# A nanobody against a Listeria BIG2 domain

A surface of short side chains and exposed backbone offers a binder little to grip. Such was the problem posed by this site on a BIG2 domain-containing protein from *Listeria monocytogenes*, where threonine-rich strands adjoin loops bearing small nonpolar and charged residues. No binding measurements enter this account; every structure and effect is a prediction.

Target sequence: MEPTSVTVDSASKTVKVGETIKITAGVLPSGAPQDVTFTSSDEAKATVANDGTLTGVAKTTSAITVKVKTVSKPSIFKDVSVTVTDA

Starting nanobody (VHH): EVQLVESGGGLVQAGGSLRLSCAASGFILSDAIYYWYRQAPGKEREWVAAITGKGATGYADSVKGRFTISRDNSKNTVYLQMNSLKPEDTAVYYCNVLEPLSGGGALSYWGQGTQVTVSS

A model of the two together, with the target as the first chain:
Amino acid sequence: MEPTSVTVDSASKTVKVGETIKITAGVLPSGAPQDVTFTSSDEAKATVANDGTLTGVAKTTSAITVKVKTVSKPSIFKDVSVTVTDA
Amino acid sequence: EVQLVESGGGLVQAGGSLRLSCAASGFILSDAIYYWYRQAPGKEREWVAAITGKGATGYADSVKGRFTISRDNSKNTVYLQMNSLKPEDTAVYYCNVLEPLSGGGALSYWGQGTQVTVSS
């Protein structure tokens, strides 16, 4: 069974500099392979770990993107908009 | 136990330069992020600069172009080069290390701070 979509707990995330939050992702249908990768479009602003842990590095002037791709079919993905604040 | 010790602060005339150091004792993971913060009297602590384990850097708008964060892994030390100093840069400067944890959360370590005073 192949993935058809990626779900995320929110399409946008805000994190403060020096703090962490989590992006929770799932893959549909439930019978498809569930592994995903997370990629930050700008690691100088925010980093993201393999488990979806998002760390605020530096204040953003415009939102950056974390791309959540299925491992089994990388054309199936979801973008999460990320804003980092300093306060 | 990880300890952070800042040094290099002092009194300097406006337009001058200082280099702050943050020496870490103990072992820090390669994915840790180093931050500099500062706090002026009567104000909230504010973020100044960051450097990631891979060397990516970021700066607060108020210091861009004047301050440079760097690291020397052989000495387990992070630096803040502060150029073109202004009286509004007067503050206690703090080093902070953040180690993200799997499953969320982080360990955070702070130094005691070093005073920077910029006279007009």
């Amino acid at each position: 069974m192949e993935p058809t979509s990626v779900t995320v707990d929110s399409a946008s995330k805000t994190v403060k500099v020096g703090e962490t939050i989590k992006i929770t992702a799932g893959v549909l249908p439930s019978g498809a392979p569930q592994d995903v990768t997370f990629t930050s479009s700008d690691e100088a602003k925010a980093t993201v770990a393999n488990d979806g842990t998002l760390t605020g590095v530096a204040k953003t002037t415009s939102a950056i993107t974390v791309k959540v791709k299925t491992v089994s079919k990388p054309s199936i993905f979801k973008d999460v908009s990320v804003t980092v604040t300093d306060a | 136990e990880v300890q952070l010790v800042e040094s290099g602060g002092g009194l300097v005339q406006a337009g001058g330069s200082l280099r702050l150091s943050c020496a870490a004792s103990g072992f820090i993971l390669s994915d840790a992020i180093y931050y500099w913060y500062r706090q002026a009297p009567g104000k909230e602590r504010e973020w100044v600069a960051a450097i990631t384990g891979k060397g990516a850097t970021g700066y607060a708008d108020s210091v861009k172009g004047r301050f440079t964060i760097s690291r020397d892994n052989s000495k387990n030390t992070v630096y803040l080069q502060m150029n073109s100093l202004k009286p509004e840069d007067t503050a206690v400067y703090y080093c902070n290390v953040l180690e993200p944890l799997s499953g969320g959360g982080a360990l955070s370590y702070w130094g005691q701070g070093t005073q920077v005073t910029v006279s007009s």

Numbering is sequential along each chain rather than by an antibody scheme, and residues belong to the binder unless assigned to the target. Each design was made from, and compared with, the best design so far.

## The central patch and its CDR2 flank

Y35S/G104K caused a large predicted loss. In CDR1, Tyr35 had lain against target Val17, Gly18 and Val57 and hydrogen-bonded to the backbone of target Gly18 and Gly56; serine kept no stable contact. In CDR3, Lys104 lost the glycine's backbone bond to target Thr53. New contacts elsewhere evidently did not compensate.

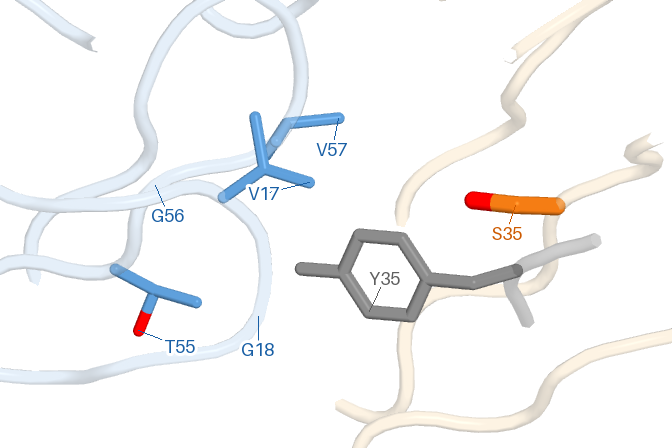
Y35S near target Val17, Gly18, Gly56 and Val57, with the old side chain gray, the new one orange and target residues blue. Throughout, dashed lines are the polar contacts of just the one model drawn; the text counts only contacts that most of the models share.

Y35S/L98T also came out far behind in the prediction, with no reliable binding arrangement. Besides removing the ring, it replaced CDR3 Leu98, which had rested on target Gly18, with a shorter, polar residue. Both mutations plausibly uncovered the same patch.

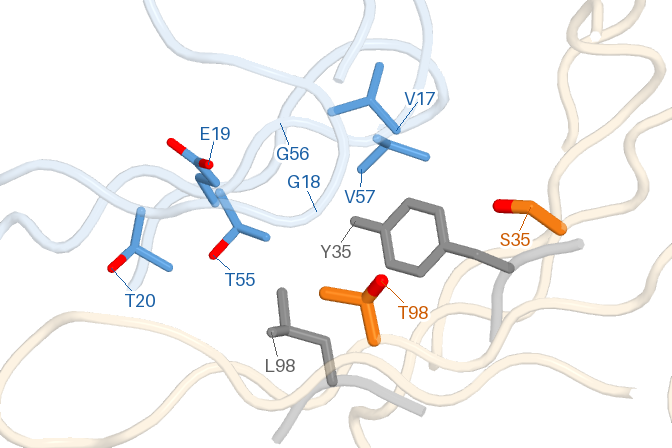
Y35S/L98T near target Val17, Gly18 and Val57.

A56L/G58W was predicted to be severely damaging, and the binder could not be placed with confidence. In CDR2, Ala56 had sat against target Ala44, while Gly58 grazed target Ala58. There may have been no room for the added bulk.

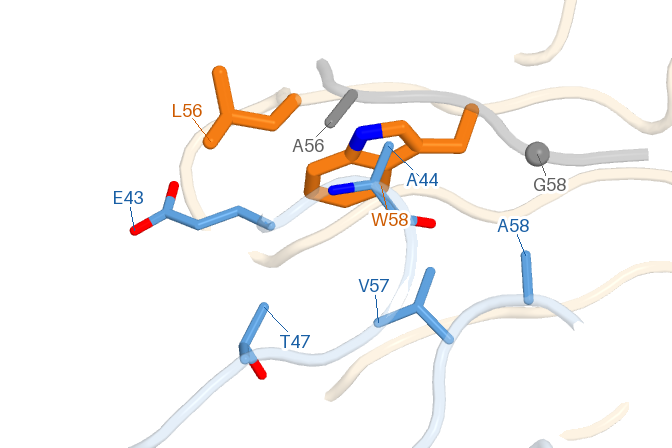
A56L/G58W near target Ala44 and Ala58.

I33V/S102T raised predicted affinity and became the best design so far. Ile33 in CDR1 had touched target Thr55; valine instead met target Val57, a more nonpolar partner, and Leu98 gained contact with target Glu19. CDR3 position 102 still only brushed target Asp51. The contacts pointed toward Val33, although it was not tested alone.

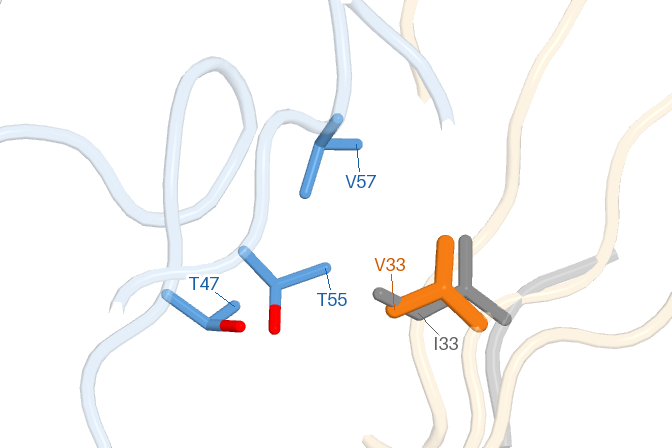
I33V near target Thr55 and Val57.

T52Q/A106V brought a steep predicted loss and left the pose uncertain. Thr52 in CDR2 had leaned on target Val57, and Ala106 in CDR3 had skimmed target Thr20. Long, polar glutamine may have suited the valine poorly, or Val106 may have crowded the strand.

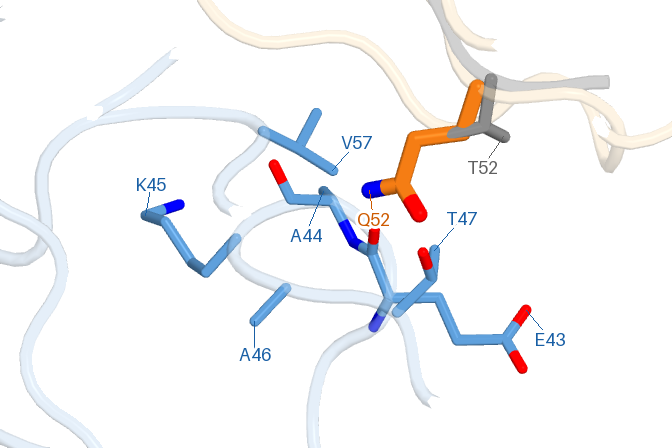
T52Q laid onto the earlier pose, near target Thr47 and Val57.

With T52V/K54H, predicted affinity was much lower. Val52 preserved the contact with target Val57, but the salt bridge from CDR2 Lys54 to target Glu43 gave way to a hydrogen bond and packing, and Leu98 left target Glu19. Largely uncharged histidine was probably a poor substitute, though the threonine hydroxyl may also have mattered.

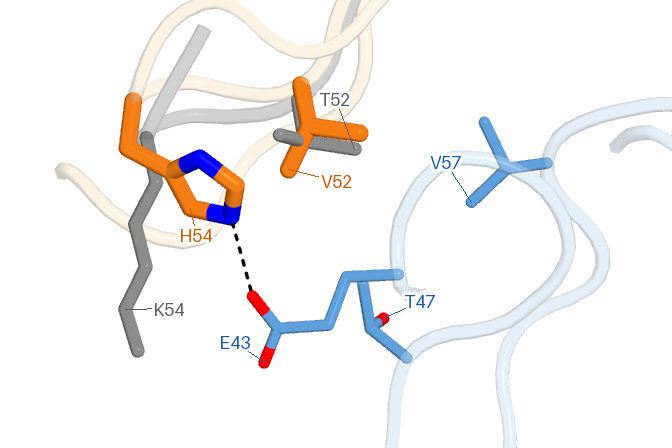
T52V/K54H near target Glu43 and Val57.

Y35N/G103D fell far behind in the prediction, yielding no dependable complex. Asparagine lacked the reach and nonpolar face of tyrosine. The backbone of CDR3 Gly103 had bonded to target Asp51, so aspartate there may have brought like charges together.

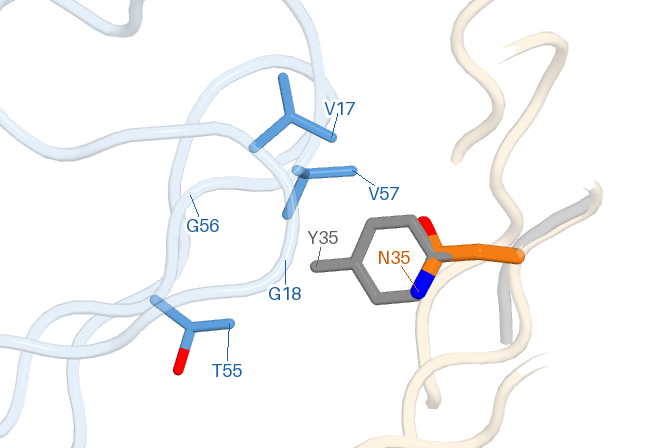
Y35N laid onto the earlier pose, near target Gly18, Gly56 and Val57.

A56V/G103K likewise gave a large predicted loss and no trustworthy pose. Lysine might have complemented target Asp51, but any attraction failed to rescue the pair. Losing glycine's flexibility, or crowding target Ala44 with a branched residue, could explain this.

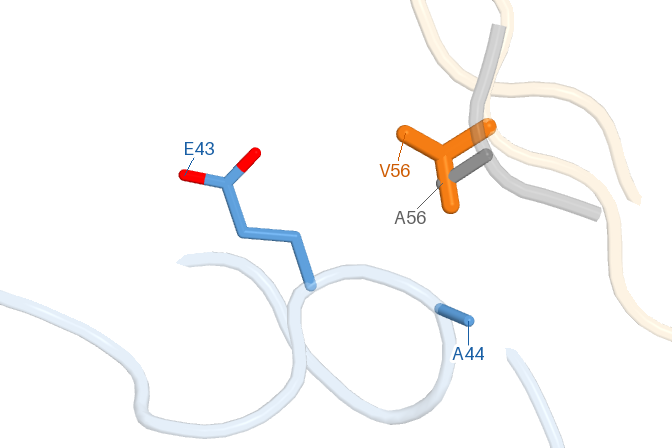
A56V near target Glu43 and Ala44.

## CDR3 and its neighbors along the strands

L101P/G105R was predicted to be tolerated, without displacing the best design so far. Proline lay against target Thr53, which leucine had only grazed, and framework Tyr37 exchanged contact with target Ala87 for a bond to the backbone of target Val17. Positions 103 and 105 lost their backbone bonds, and Val33 left target Val57. These changes apparently balanced.

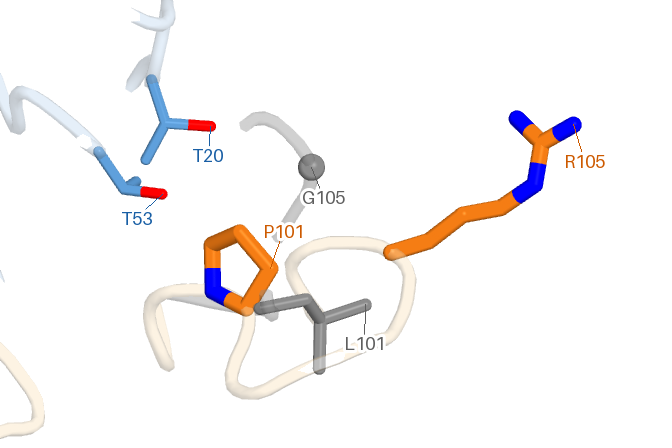
L101P/G105R near target Thr20 and Thr53.

Y35F/T102H sharply decreased predicted affinity. Phenylalanine kept the ring contacts but, lacking a hydroxyl, lost the bonds to target Gly18 and Gly56. His102 remained marginal to target Asp51, while Gly104 lost its bond to target Thr53. A ring alone seemed insufficient, although histidine may have shared the blame.

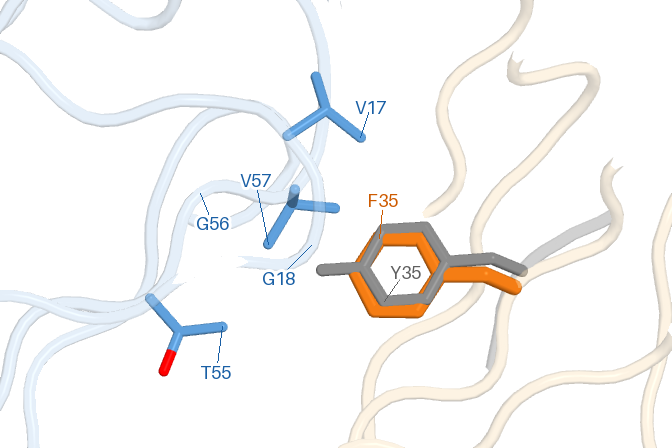
Y35F near target Gly18, Gly56 and Val57.

T102S/A106G was predicted to be advantageous and was carried forward. Gly106 made a backbone hydrogen bond to target Thr20, which alanine had merely skimmed, and Leu98 also reached that threonine. The restored Ser102 lightly touched target Asp51 and Thr53. Removing the alanine methyl group probably let the loop settle closer to the strand.

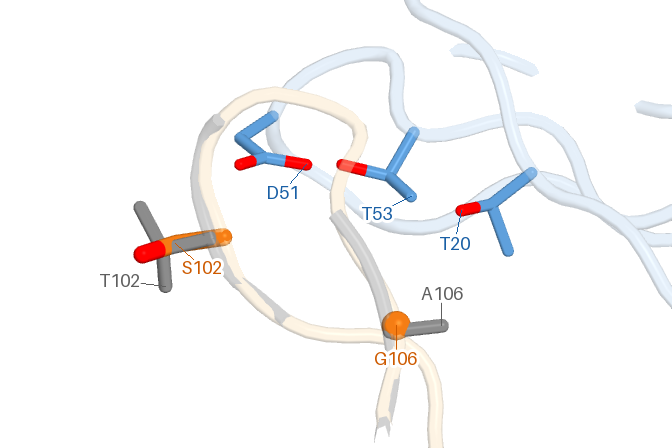
T102S/A106G near target Thr20, Asp51 and Thr53.

S102T/G103S produced a large predicted loss. Position 103 no longer bonded to target Asp51, and Gly104 and Gly106 lost bonds to target Thr53 and Thr20, respectively. Thr102 had appeared in an earlier improvement, so the likelier cause was Ser103 altering the loop's shape.

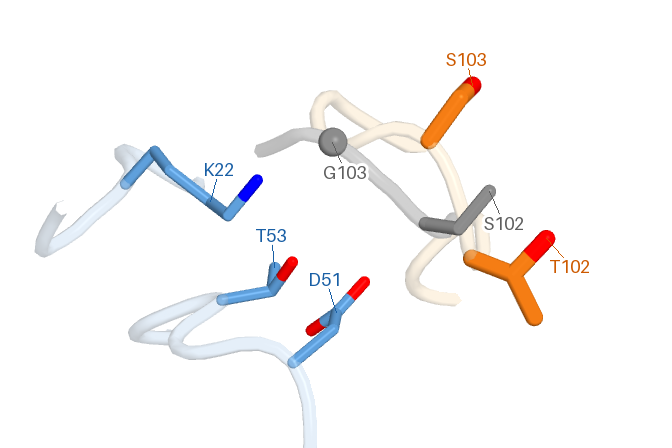
S102T/G103S near target Asp51 and Thr53.

G58R/P100R was predicted to be strongly damaging, with no credible placement. Gly58 had been close to target Ala58, and CDR3 Pro100 to target Thr20, Thr53 and Thr55. Even such light contacts may have left little space for arginine, and proline may have braced the loop.

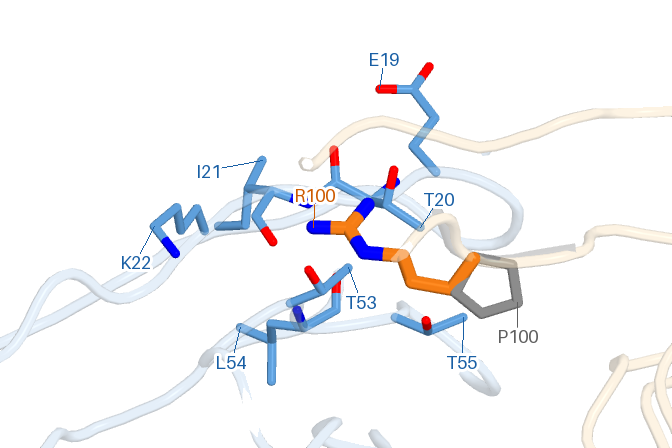
P100R laid onto the earlier pose, near target Thr20, Thr53 and Thr55.

## The rim and the center of the interface

L29R/A56S left predicted affinity essentially unchanged and was not retained. CDR1 position 29 made no persistent target contact with either residue. Ser56 kept alanine's contact with target Ala44, consistent with a position that accepted small side chains.

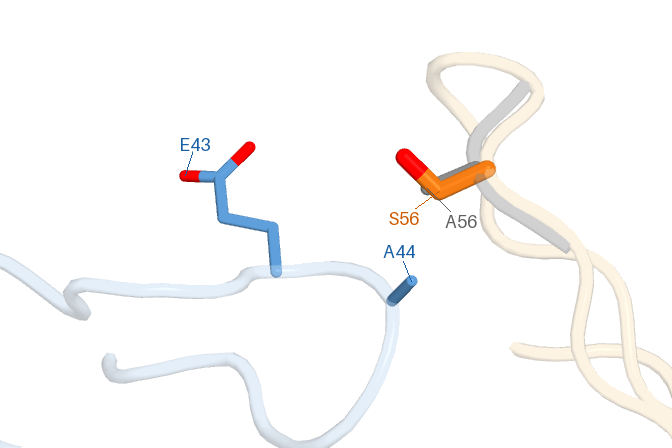
A56S near target Glu43 and Ala44.

G58I/G104A came out far behind in the prediction, without a convincing pose. Gly104 had by then been bonding through its backbone to target Thr20 and Thr53, and even a methyl group could have disturbed that geometry. Alternatively, isoleucine may have crowded target Ala58.

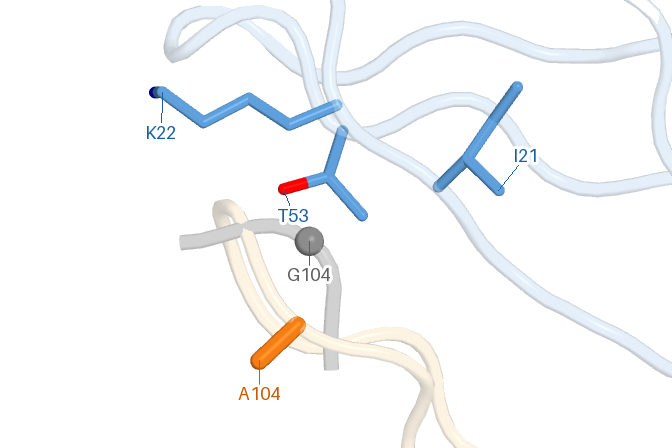
G104A laid onto the earlier pose, near target Lys22 and Thr53.

Predicted affinity dropped steeply with T52W/L101Y, for which no reliable complex emerged. Thr52 had fitted beside target Val57, and the Leu101 backbone had bonded to target Thr53. Either aromatic replacement may have been too large.

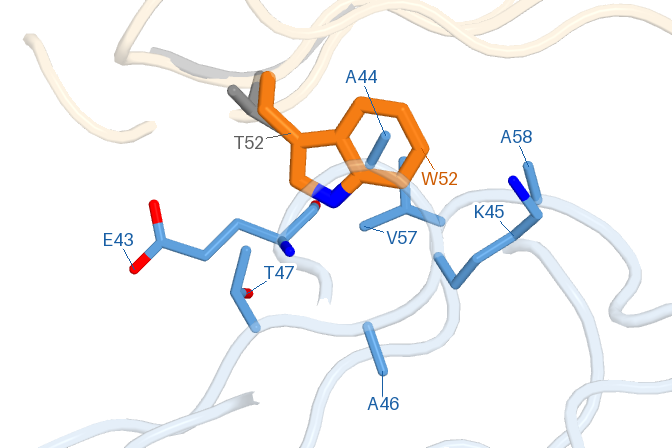
T52W laid onto the earlier pose, near target Thr47 and Val57.

Y35L/S102M was another large predicted loss with an unresolved pose. Leucine was nonpolar but could not reproduce the tyrosine's bonds to target Gly18 and Gly56. The effect of placing methionine near target Asp51 and Thr53 could not be separated.

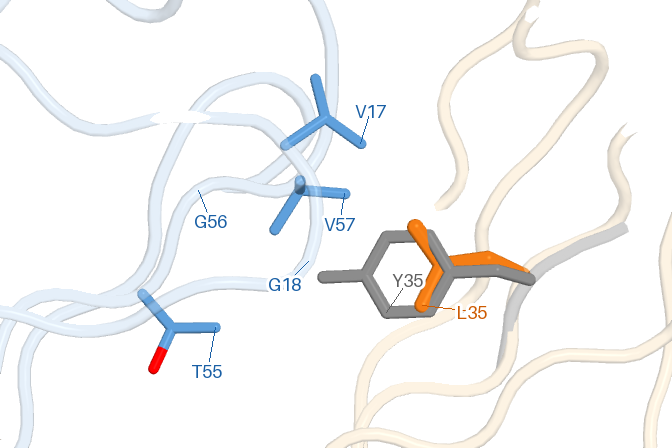
Y35L near target Gly18, Gly56 and Val57.

Y34R/G105R increased predicted affinity and became the best design so far. CDR1 position 34 had no lasting target contact before or after, and Arg105 retained glycine's backbone bond to target Thr20. As with L101P/G105R, Tyr37 left target Ala87 and bonded to the backbone of target Val17. The contacts did not establish which arginine helped.

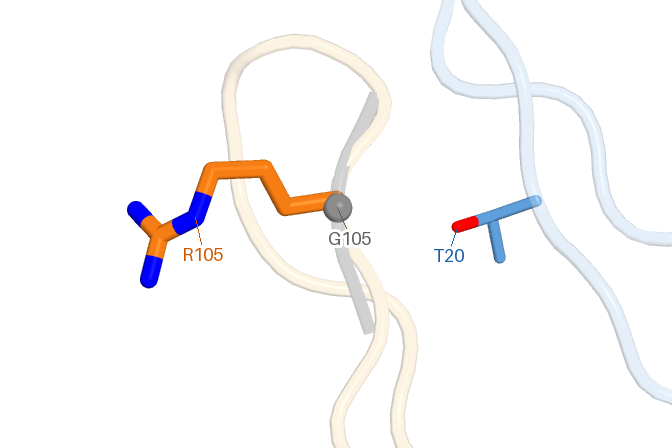
G105R near target Thr20.

L98V/L101S made predicted affinity much lower. Leu98 had covered target Gly18, Glu19 and Thr20, whereas valine made only glancing contacts. Positions 101 and 104 lost backbone bonds to target Thr53, Gly103 its bond to target Asp51, and Tyr37 its bond to target Val17. Despite new contacts in CDR1 and CDR2, shortening the leucines seemingly unseated CDR3.

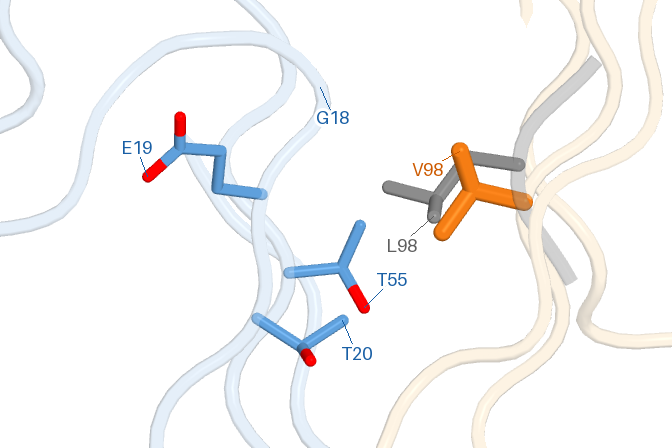
L98V near target Gly18, Glu19 and Thr20.

## The assembled interface

The best design overall carried I33V/Y34R/G105R/A106G. It came out far ahead of the starting nanobody in the prediction, with a confidently modelled interface.

Final sequence: EVQLVESGGGLVQAGGSLRLSCAASGFILSDAVRYWYRQAPGKEREWVAAITGKGATGYADSVKGRFTISRDNSKNTVYLQMNSLKPEDTAVYYCNVLEPLSGGRGLSYWGQGTQVTVSS

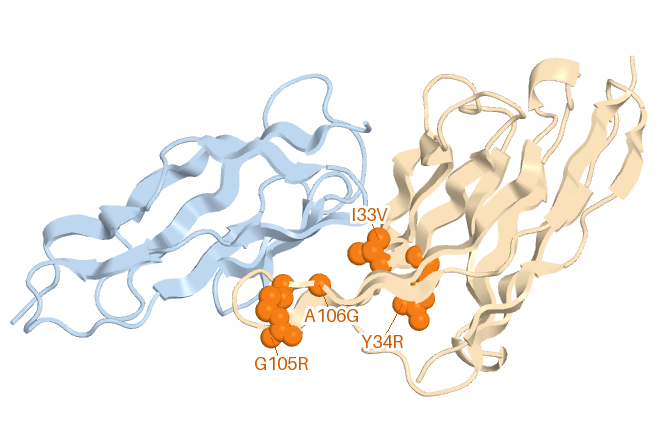
The final complex, with the target pale blue, the binder pale orange and side chains differing from the start as orange spheres.

Because mutations came in pairs, preferences at single positions remained inferences. At the center, the predictions favored Tyr35, with its ring against target Val17, Gly18 and Val57 and its hydroxyl available to the target backbone. Val33, Ala50 and Thr52 supplied compact side chains around target Val57, framework Trp47 covered target Val17 and Ala58, and Tyr37 added a hydrogen bond. Leu98 provided nonpolar reach across target Gly18 to Thr20, and Lys54 a positive charge for target Glu43.

Along target Thr20, Asp51 and Thr53, the predictions favored a CDR3 that bound through its backbone, with glycine at 103, 104 and 106 and serine or threonine at 102. Arginine was accommodated at 34 and 105. The changes to avoid, on this computed evidence, were replacing Tyr35 or Lys54, shortening Leu98, introducing bulk at 52, 56, 58 or 100, and giving side chains to the glycines at 103 and 104.